Nanobody mutations against a heavy metal-responsive transcriptional regulator

The site on this heavy metal-responsive transcriptional regulator from Actinomycetota poses a problem of mixed chemistry. Its largely helical surface sets hydrophobic side chains among acids, bases and neutral polar groups, so a binder must cover the former without leaving buried charges unpaired. All structures and binding outcomes here are computer predictions, not measurements.

Target: MLIGELADRVGVPSQTIRFYERRGLLPAPARTSNGYRSYDASAAARVRFIRAGQAAGLSLVQIRSILDLRDHGQEPCAHVAQLIEEQVADVRRRIAELTALQDELDRLRERSRRLEPGDCGDADICHILSVAGSPASA

Starting nanobody: QVQLQESGGGLVQAGGSLRLSCKASGITDPPRQTTWYRQAPGKERELVALIYSSGSTITVDSVKGRFTISRDNVQNTVYLEMNNLKPEDTAVYYCNAASSDGEDEYWGQGTQVTVSS

Folding the sequences together gives this model.
């Protein structure tokens, strides 16, 4: 099938398929006598796998490492499980970081509600950030 | 500009050992994934081992028990300890790293490993 039919079957634009080829997630396709890209059913399955991996939050480099293992006869399931564990750990770390940011912004907001004459306008750019937003605490 | 530099390759007799190093420079955060690939002449590049940011590792079956991947976060260096080397391990070994956000990819220039019988 040509790239347009593949794109329709897997529900992505043709440029997405070309992007996956440039990133090494799809092998170089066969060419017709006229030089058009020609794909088989295995290309459709591979694109669907790439999309599922992205939907699970895996990067294209991680998805390529899974495909590299499979292409060389290795069972990829242990690798996929480990990548999911890494993704869970990353999400937890980001939640902790965002929670810490939320706490700091709450402190800054409480401070801004207690502004007094002369708190702003000194040599400091803004007194709210000079005291509560110290780089060492942020 | 992140750069990866492999070292530690060379000529060794079968049954010998080598330690490959992949030193990363210009990074601000530890890589999310660092992978060793190898490519023998006339063959496709193949994944050998990888290490995640967590420190967990995967090693392919053909080198399991002989190769160990590890990381030194102080020196920003990933190692491949290669023991009981065989002639079929002869290849150019490349390291590959993904940025902490997973969007960028970096490759080293490769280091030659030659195992004589």
């Amino acid at each position: 099938m040509l790239i347009g039919e593949l794109a329709d079957r897997v529900g992505v634009p043709s440029q997405t398929i070309r992007f996956y080829e440039r990133r090494g997630l799809l092998p170089a396709p066969a060419r017709t006598s006229n030089g058009y890209r020609s794909y088989d059913a295995s290309a459709a399955a591979r694109v669907r796998f790439i999309r599922a991996g992205q939907a699970a939050g895996l990067s294209l480099v991680q998805i390529r490492s899974i495909l590299d293992l499979r292409d060389h006869g290795q069972e990829p399931c242990a690798h996929v499980a480990q990548l999911i564990e890494e993704q869970v750990a990353d999400v937890r770390r980001r939640i902790a970081e965002l929670t810490a940011l939320q706490d700091e912004l709450d402190r800054l907001r409480e401070r801004s509600r207690r502004l007094e004459p002369g708190d702003c306008g000194d040599a400091d750019i803004c007194h709210i950030l000079s005291v509560a937003g110290s780089p060492a605490s942020a | 500009q992140v750069q990866l530099q492999e070292s530690g390759g060379g000529l060794v007799q079968a049954g010998g050992s080598l330690r490959l190093s992949c030193k990363a420079s210009g990074i601000t955060d530890p890589p999310r994934q660092t992978t060793w690939y190898r490519q023998a002449p006339g063959k496709e590049r193949e994944l050998v081992a990888l290490i995640y940011s967590s420190g967990s590792t995967i090693t392919v079956d053909s080198v399991k028990g002989r190769f160990t991947i590890s990381r030194d976060n102080v020196q920003n260096t990933v190692y491949l300890e290669m023991n009981n080397l065989k002639p079929e391990d002869t290849a150019v070994y490349y390291c590959n790293a993904a940025s902490s956000d997973g969007e960028d990819e970096y490759w080293g220039q490769g280091t030659q490993v030659t195992v004589s019988s």

Numbering runs sequentially along each chain, without an antibody scheme. Initially, the nanobody's framework covers target S65, D68, L69, H72 and Q74, its CDR2 loop meets H79 through E86, and CDR1 and CDR3 reach D90 and R64, respectively. Each round mutates the incumbent, the best design so far, and is judged against it.

In round 1, the G102L variant should bind about as well as the incumbent. Leucine turns a glancing CDR3 contact with target S59 into a firmer one, but a small polar serine probably offers little hydrophobic surface to bury. The mutation is dropped.

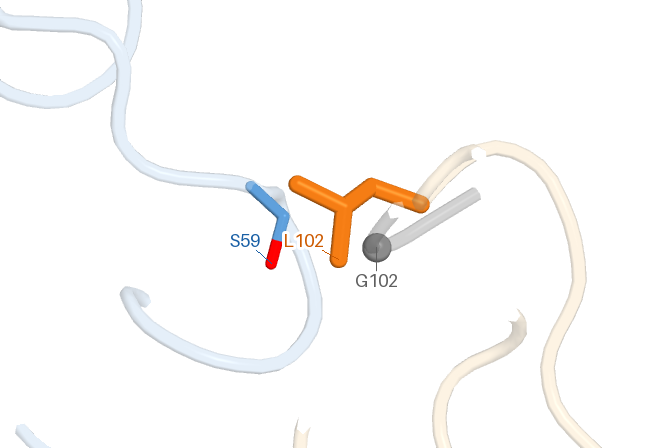
G102L beside target S59, with the old side chain gray, the new one orange and target residues blue. In every panel, a dashed line is a polar contact in that particular model; some don't hold up in repeat predictions, and the text doesn't count them.

Round 2 evaluates S56D: no appreciable change in predicted affinity. In CDR2, serine skims target Q82 and E86, and aspartate only Q82, while binder S54 switches its hydrogen bond from E86 to Q82. The added charge finds no partner and is not kept.

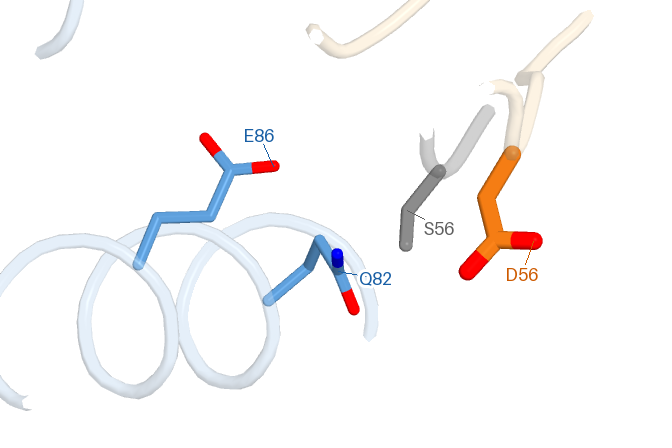
S56D with target Q82 and E86.

Computed for Q33W in round 3: much weaker binding. The CDR1 glutamine lightly contacts target V61, Q62, S65 and L83, whereas the tryptophan variant cannot be placed reliably. The rigid indole may be too bulky for this space, and it is discarded.

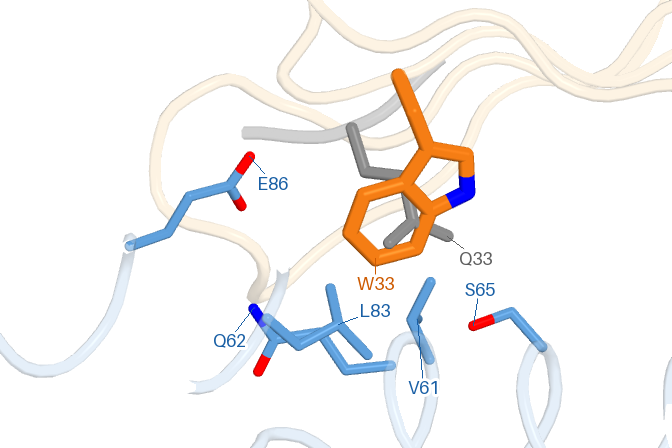
Q33W with target V61, Q62, S65, L83 and E86.

Round 4, Q33M, gives a better predicted binder and a new incumbent. Methionine settles against target Q62 and S65, which glutamine only grazed. Binder R32 also rests against D90, and S54 gains a hydrogen bond to Q82. A flexible, unbranched nonpolar chain plausibly fills space that tryptophan overcrowds.

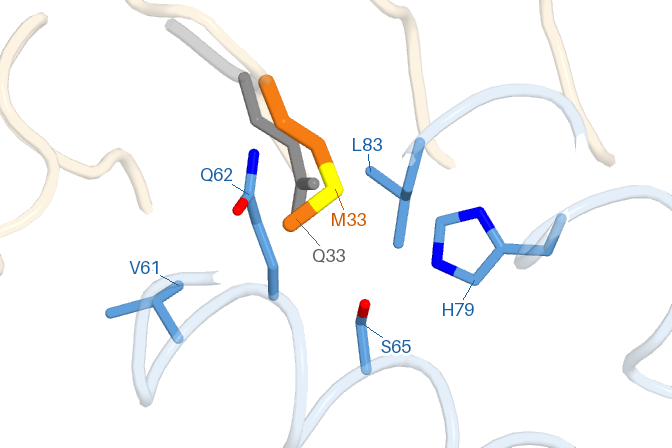
Q33M with target V61, Q62, S65, H79 and L83.

In round 5, Y52H+S56A+I58V should bind more tightly, and all three CDR2 mutations are carried forward. Histidine preserves tyrosine's hydrogen bond to target H79 and adds one to E86, which binder S53 releases. Alanine sits closer against Q82, valine contacts L69 as well as H79, and the binder's T59 backbone bonds to Q74. Smaller side chains may seat the loop better, but individual contributions are unresolved.

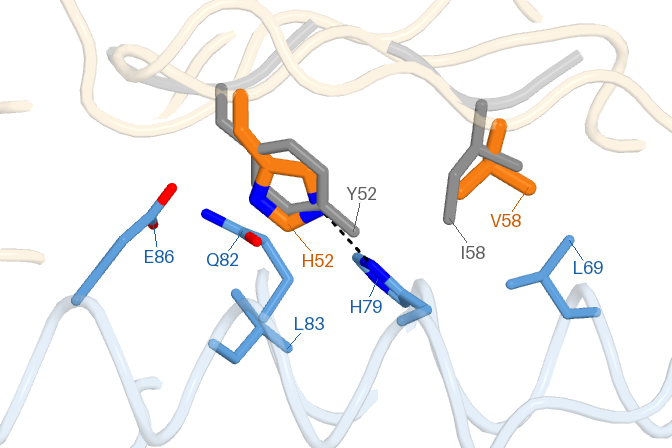
Y52H and I58V with target L69, H79, Q82, L83 and E86.

Round 6 evaluates G102K: essentially no change in computed affinity. Like leucine earlier, lysine lies against target S59, and the binder's T59 bond to Q74 disappears. Covering S59 again seems to add little, and the incumbent stays.

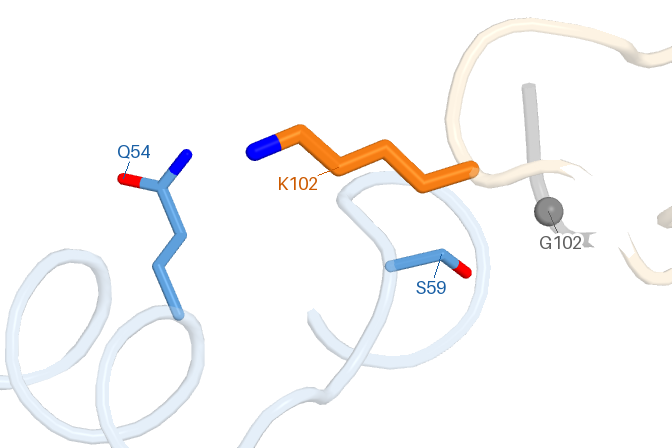
G102K with target Q54 and S59.

Computed for L50N+E105Q in round 7: far weaker binding, with no dependable model of the complex. The rejected pair replaces the CDR2 leucine against target H79 with a polar amide and neutralizes the CDR3 glutamate that contacts V61 and forms a salt bridge with R64. Either change could be responsible.

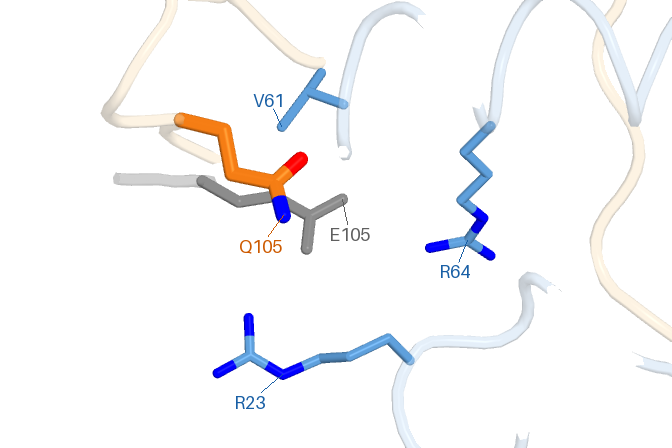
E105Q with target R23, V61 and R64.

Round 8, S100A, leaves predicted binding about the same and is not retained. Neither residue at this CDR3 position touches the target consistently, so the hydroxyl appears dispensable. The binder's T59 bond to Q74 lapses without evident cost.

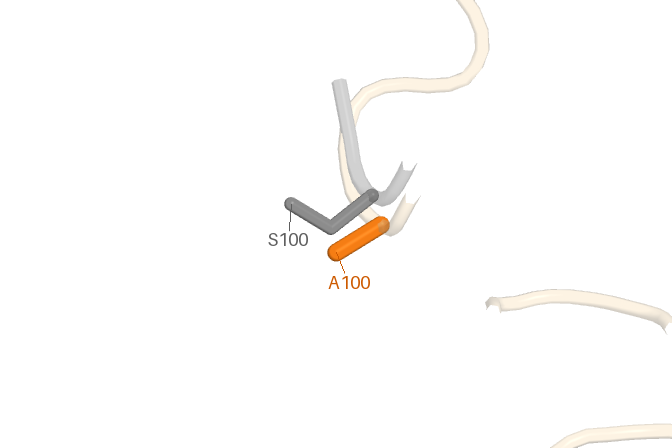
S100A, with no target residue near enough to draw.

In round 9, the double reversion M33Q+H52Y should bind far less tightly, so the incumbent stands. Glutamine hydrogen-bonds to target S65 but gives up methionine's fit against V61, Q62 and S65. Tyrosine bonds to H79 but not E86, and binder Y37 loses close contact with D68. The result agrees with round 4 without isolating position 52.

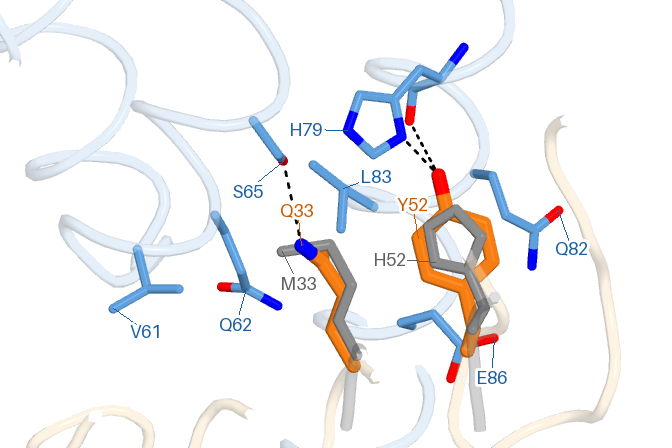
M33Q and H52Y with target V61, Q62, S65, H79 and E86.

Round 10 evaluates V58Q+E105Y: a large predicted loss of affinity, and no trustworthy binding arrangement. Glutamine puts a polar group where valine met target L69 and H79, while tyrosine removes the charge paired with R64. Both are plausible liabilities, and neither is kept.

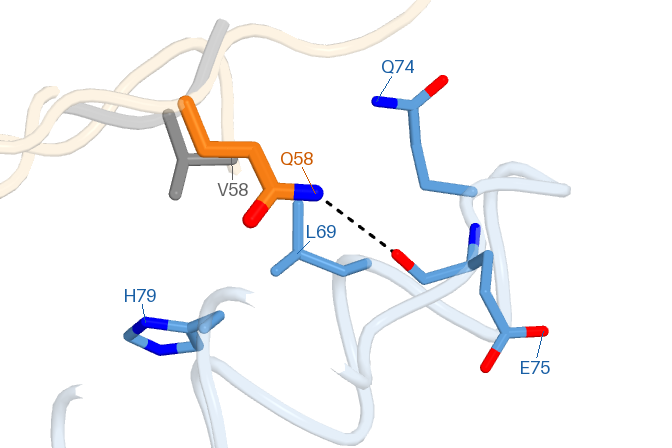
V58Q with target L69, Q74, E75 and H79.

Computed for E105R in round 11: much weaker binding. The model finds no reliable placement, and the variant is rejected. Arginine replaces the acid paired with target R64 with a like charge, suggesting repulsion. This single mutation implicates position 105, and the missing acid may also help explain rounds 7 and 10.

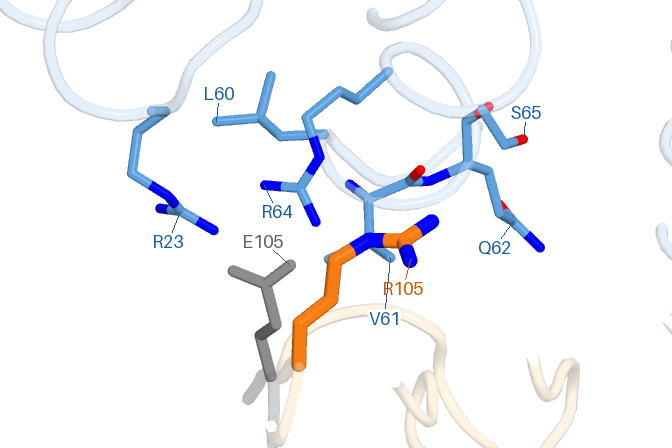
E105R laid onto the incumbent's pose, with target R23, V61 and R64.

Round 12, P30I+G102A, yields a comparable predicted binder and is set aside. Position 30 in CDR1 makes no lasting target contact with either side chain. A102 gains a backbone hydrogen bond to target S59 while the binder's T59 loses its bond to Q74, with no apparent net benefit.

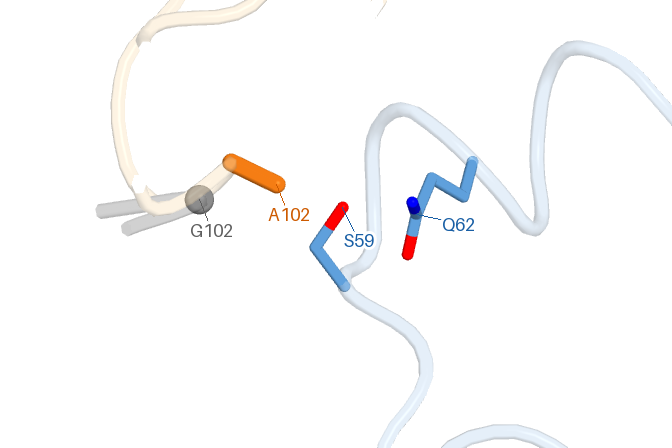
G102A with target S59 and Q62.

In round 13, A98L+G102K should bind more tightly, making it the new incumbent. In CDR3, leucine extends alanine's contact with target V61 to Q62. Lysine now hydrogen-bonds to Q87 and the G57 backbone, although the binder's T59 bond to Q74 is lost. Because G102K alone was neutral, leucine appears necessary for the gain, either by filling space or by helping position the lysine.

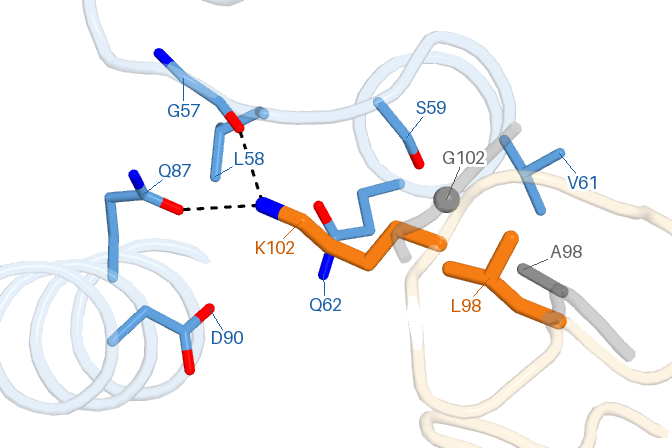
A98L and G102K with target G57, V61, Q62 and Q87.

Round 14 evaluates R32V+L50R+S54K: a steep fall in predicted affinity, with no credible complex. The mutations remove the salt bridge to target D90, put a charge in place of the leucine against H79, and replace the serine bonded to Q82. Their effects cannot be separated, and all are dropped.

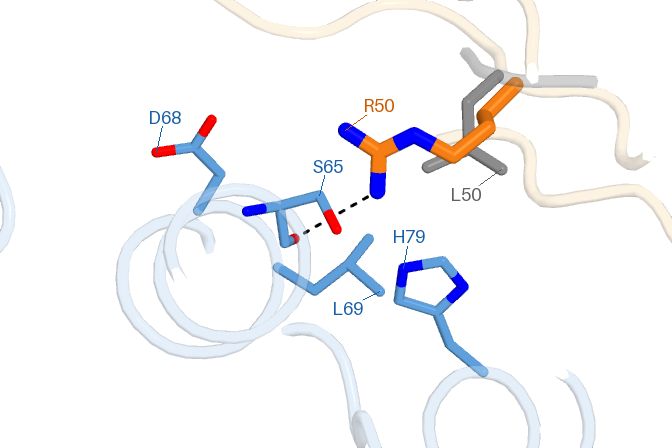
L50R with target S65, D68, L69 and H79.

Computed for R32H+L50Y+A56P in round 15: far weaker binding, leaving the incumbent in place. Histidine trades the salt bridge with target D90 for a hydrogen bond to Q62. Tyrosine adds a bond to H79, proline keeps contact with Q82, and binder S54 bonds to E86. However, binder V58 leaves L69 and H79, and K102 releases G57. The new hydrogen bonds apparently fail to offset these losses.

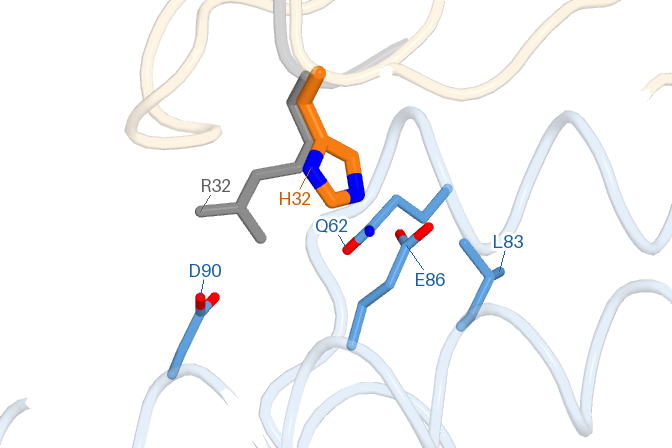
R32H with target Q62, L83, E86 and D90.

Round 16, S54G, makes little difference to predicted binding and is not adopted. Glycine forfeits serine's hydrogen bond to target Q82 and makes no regular contact. That bond may be worth little because water can substitute for it.

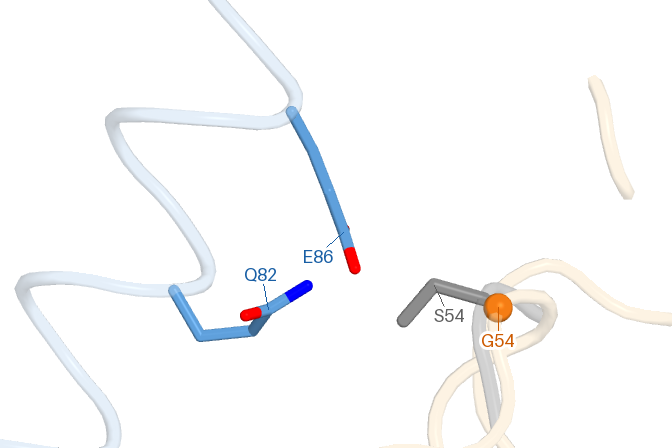
S54G with target Q82 and E86.

In round 17, L50A+S54T+V58N should bind much less tightly and is rejected. Alanine scarcely reaches target H79, asparagine keeps H79 but loses L69, and threonine only brushes E86 instead of bonding to Q82. Binder H52 loses its bond to H79, while it and the T57 backbone gain bonds to Q82. Since position 54 tolerates glycine, reduced nonpolar contact at 50 and 58 is the likelier cause.

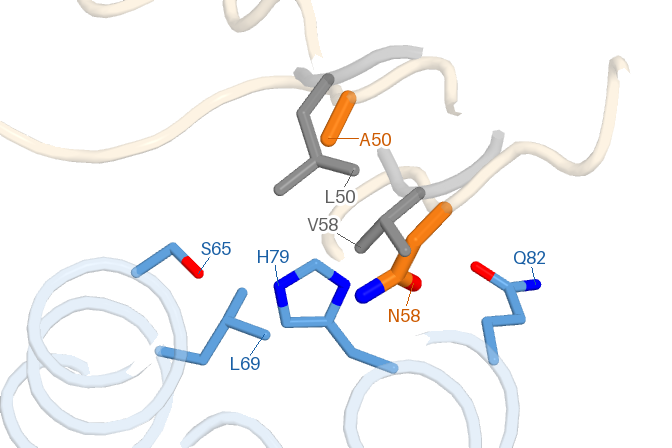
L50A and V58N with target S65, L69, H79 and Q82.

The best design is the round 13 incumbent, Q33M+Y52H+S56A+I58V+A98L+G102K. It is predicted to bind far better than the starting nanobody, with a confidently modelled interface.

Final nanobody: QVQLQESGGGLVQAGGSLRLSCKASGITDPPRMTTWYRQAPGKERELVALIHSSGATVTVDSVKGRFTISRDNVQNTVYLEMNNLKPEDTAVYYCNALSSDKEDEYWGQGTQVTVSS

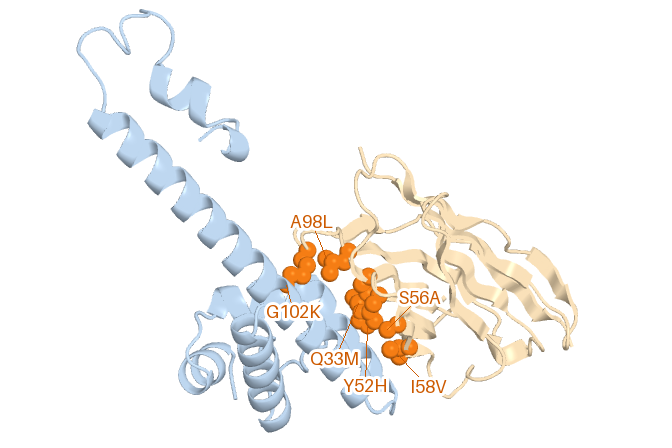
The final complex, with the target pale blue, the binder pale orange and side chains differing from the start as orange spheres.

The predictions favor moderately sized nonpolar side chains against two target patches: binder M33 and L98 at V61 and Q62, and binder L50 and V58 at H79 and neighbouring L69. They also favor an acid at binder 105, which finally pairs with target R23 and R64, and probably arginine at 32 opposite D90. Binder H52 bridges target H79 and E86, A56 rests on Q82, and K102 reaches G57 and Q87. Framework Y37 and L47 contact the target around D68 but remain untested.

The clearest things to avoid are tryptophan at binder 33 and arginine at 105. Replacing R32 or L50, or making 58 polar, also looks unfavorable, though only in combinations. Binder positions 30, 54 and 100 tolerate some change, and added contact with target S59 alone brings no predicted gain.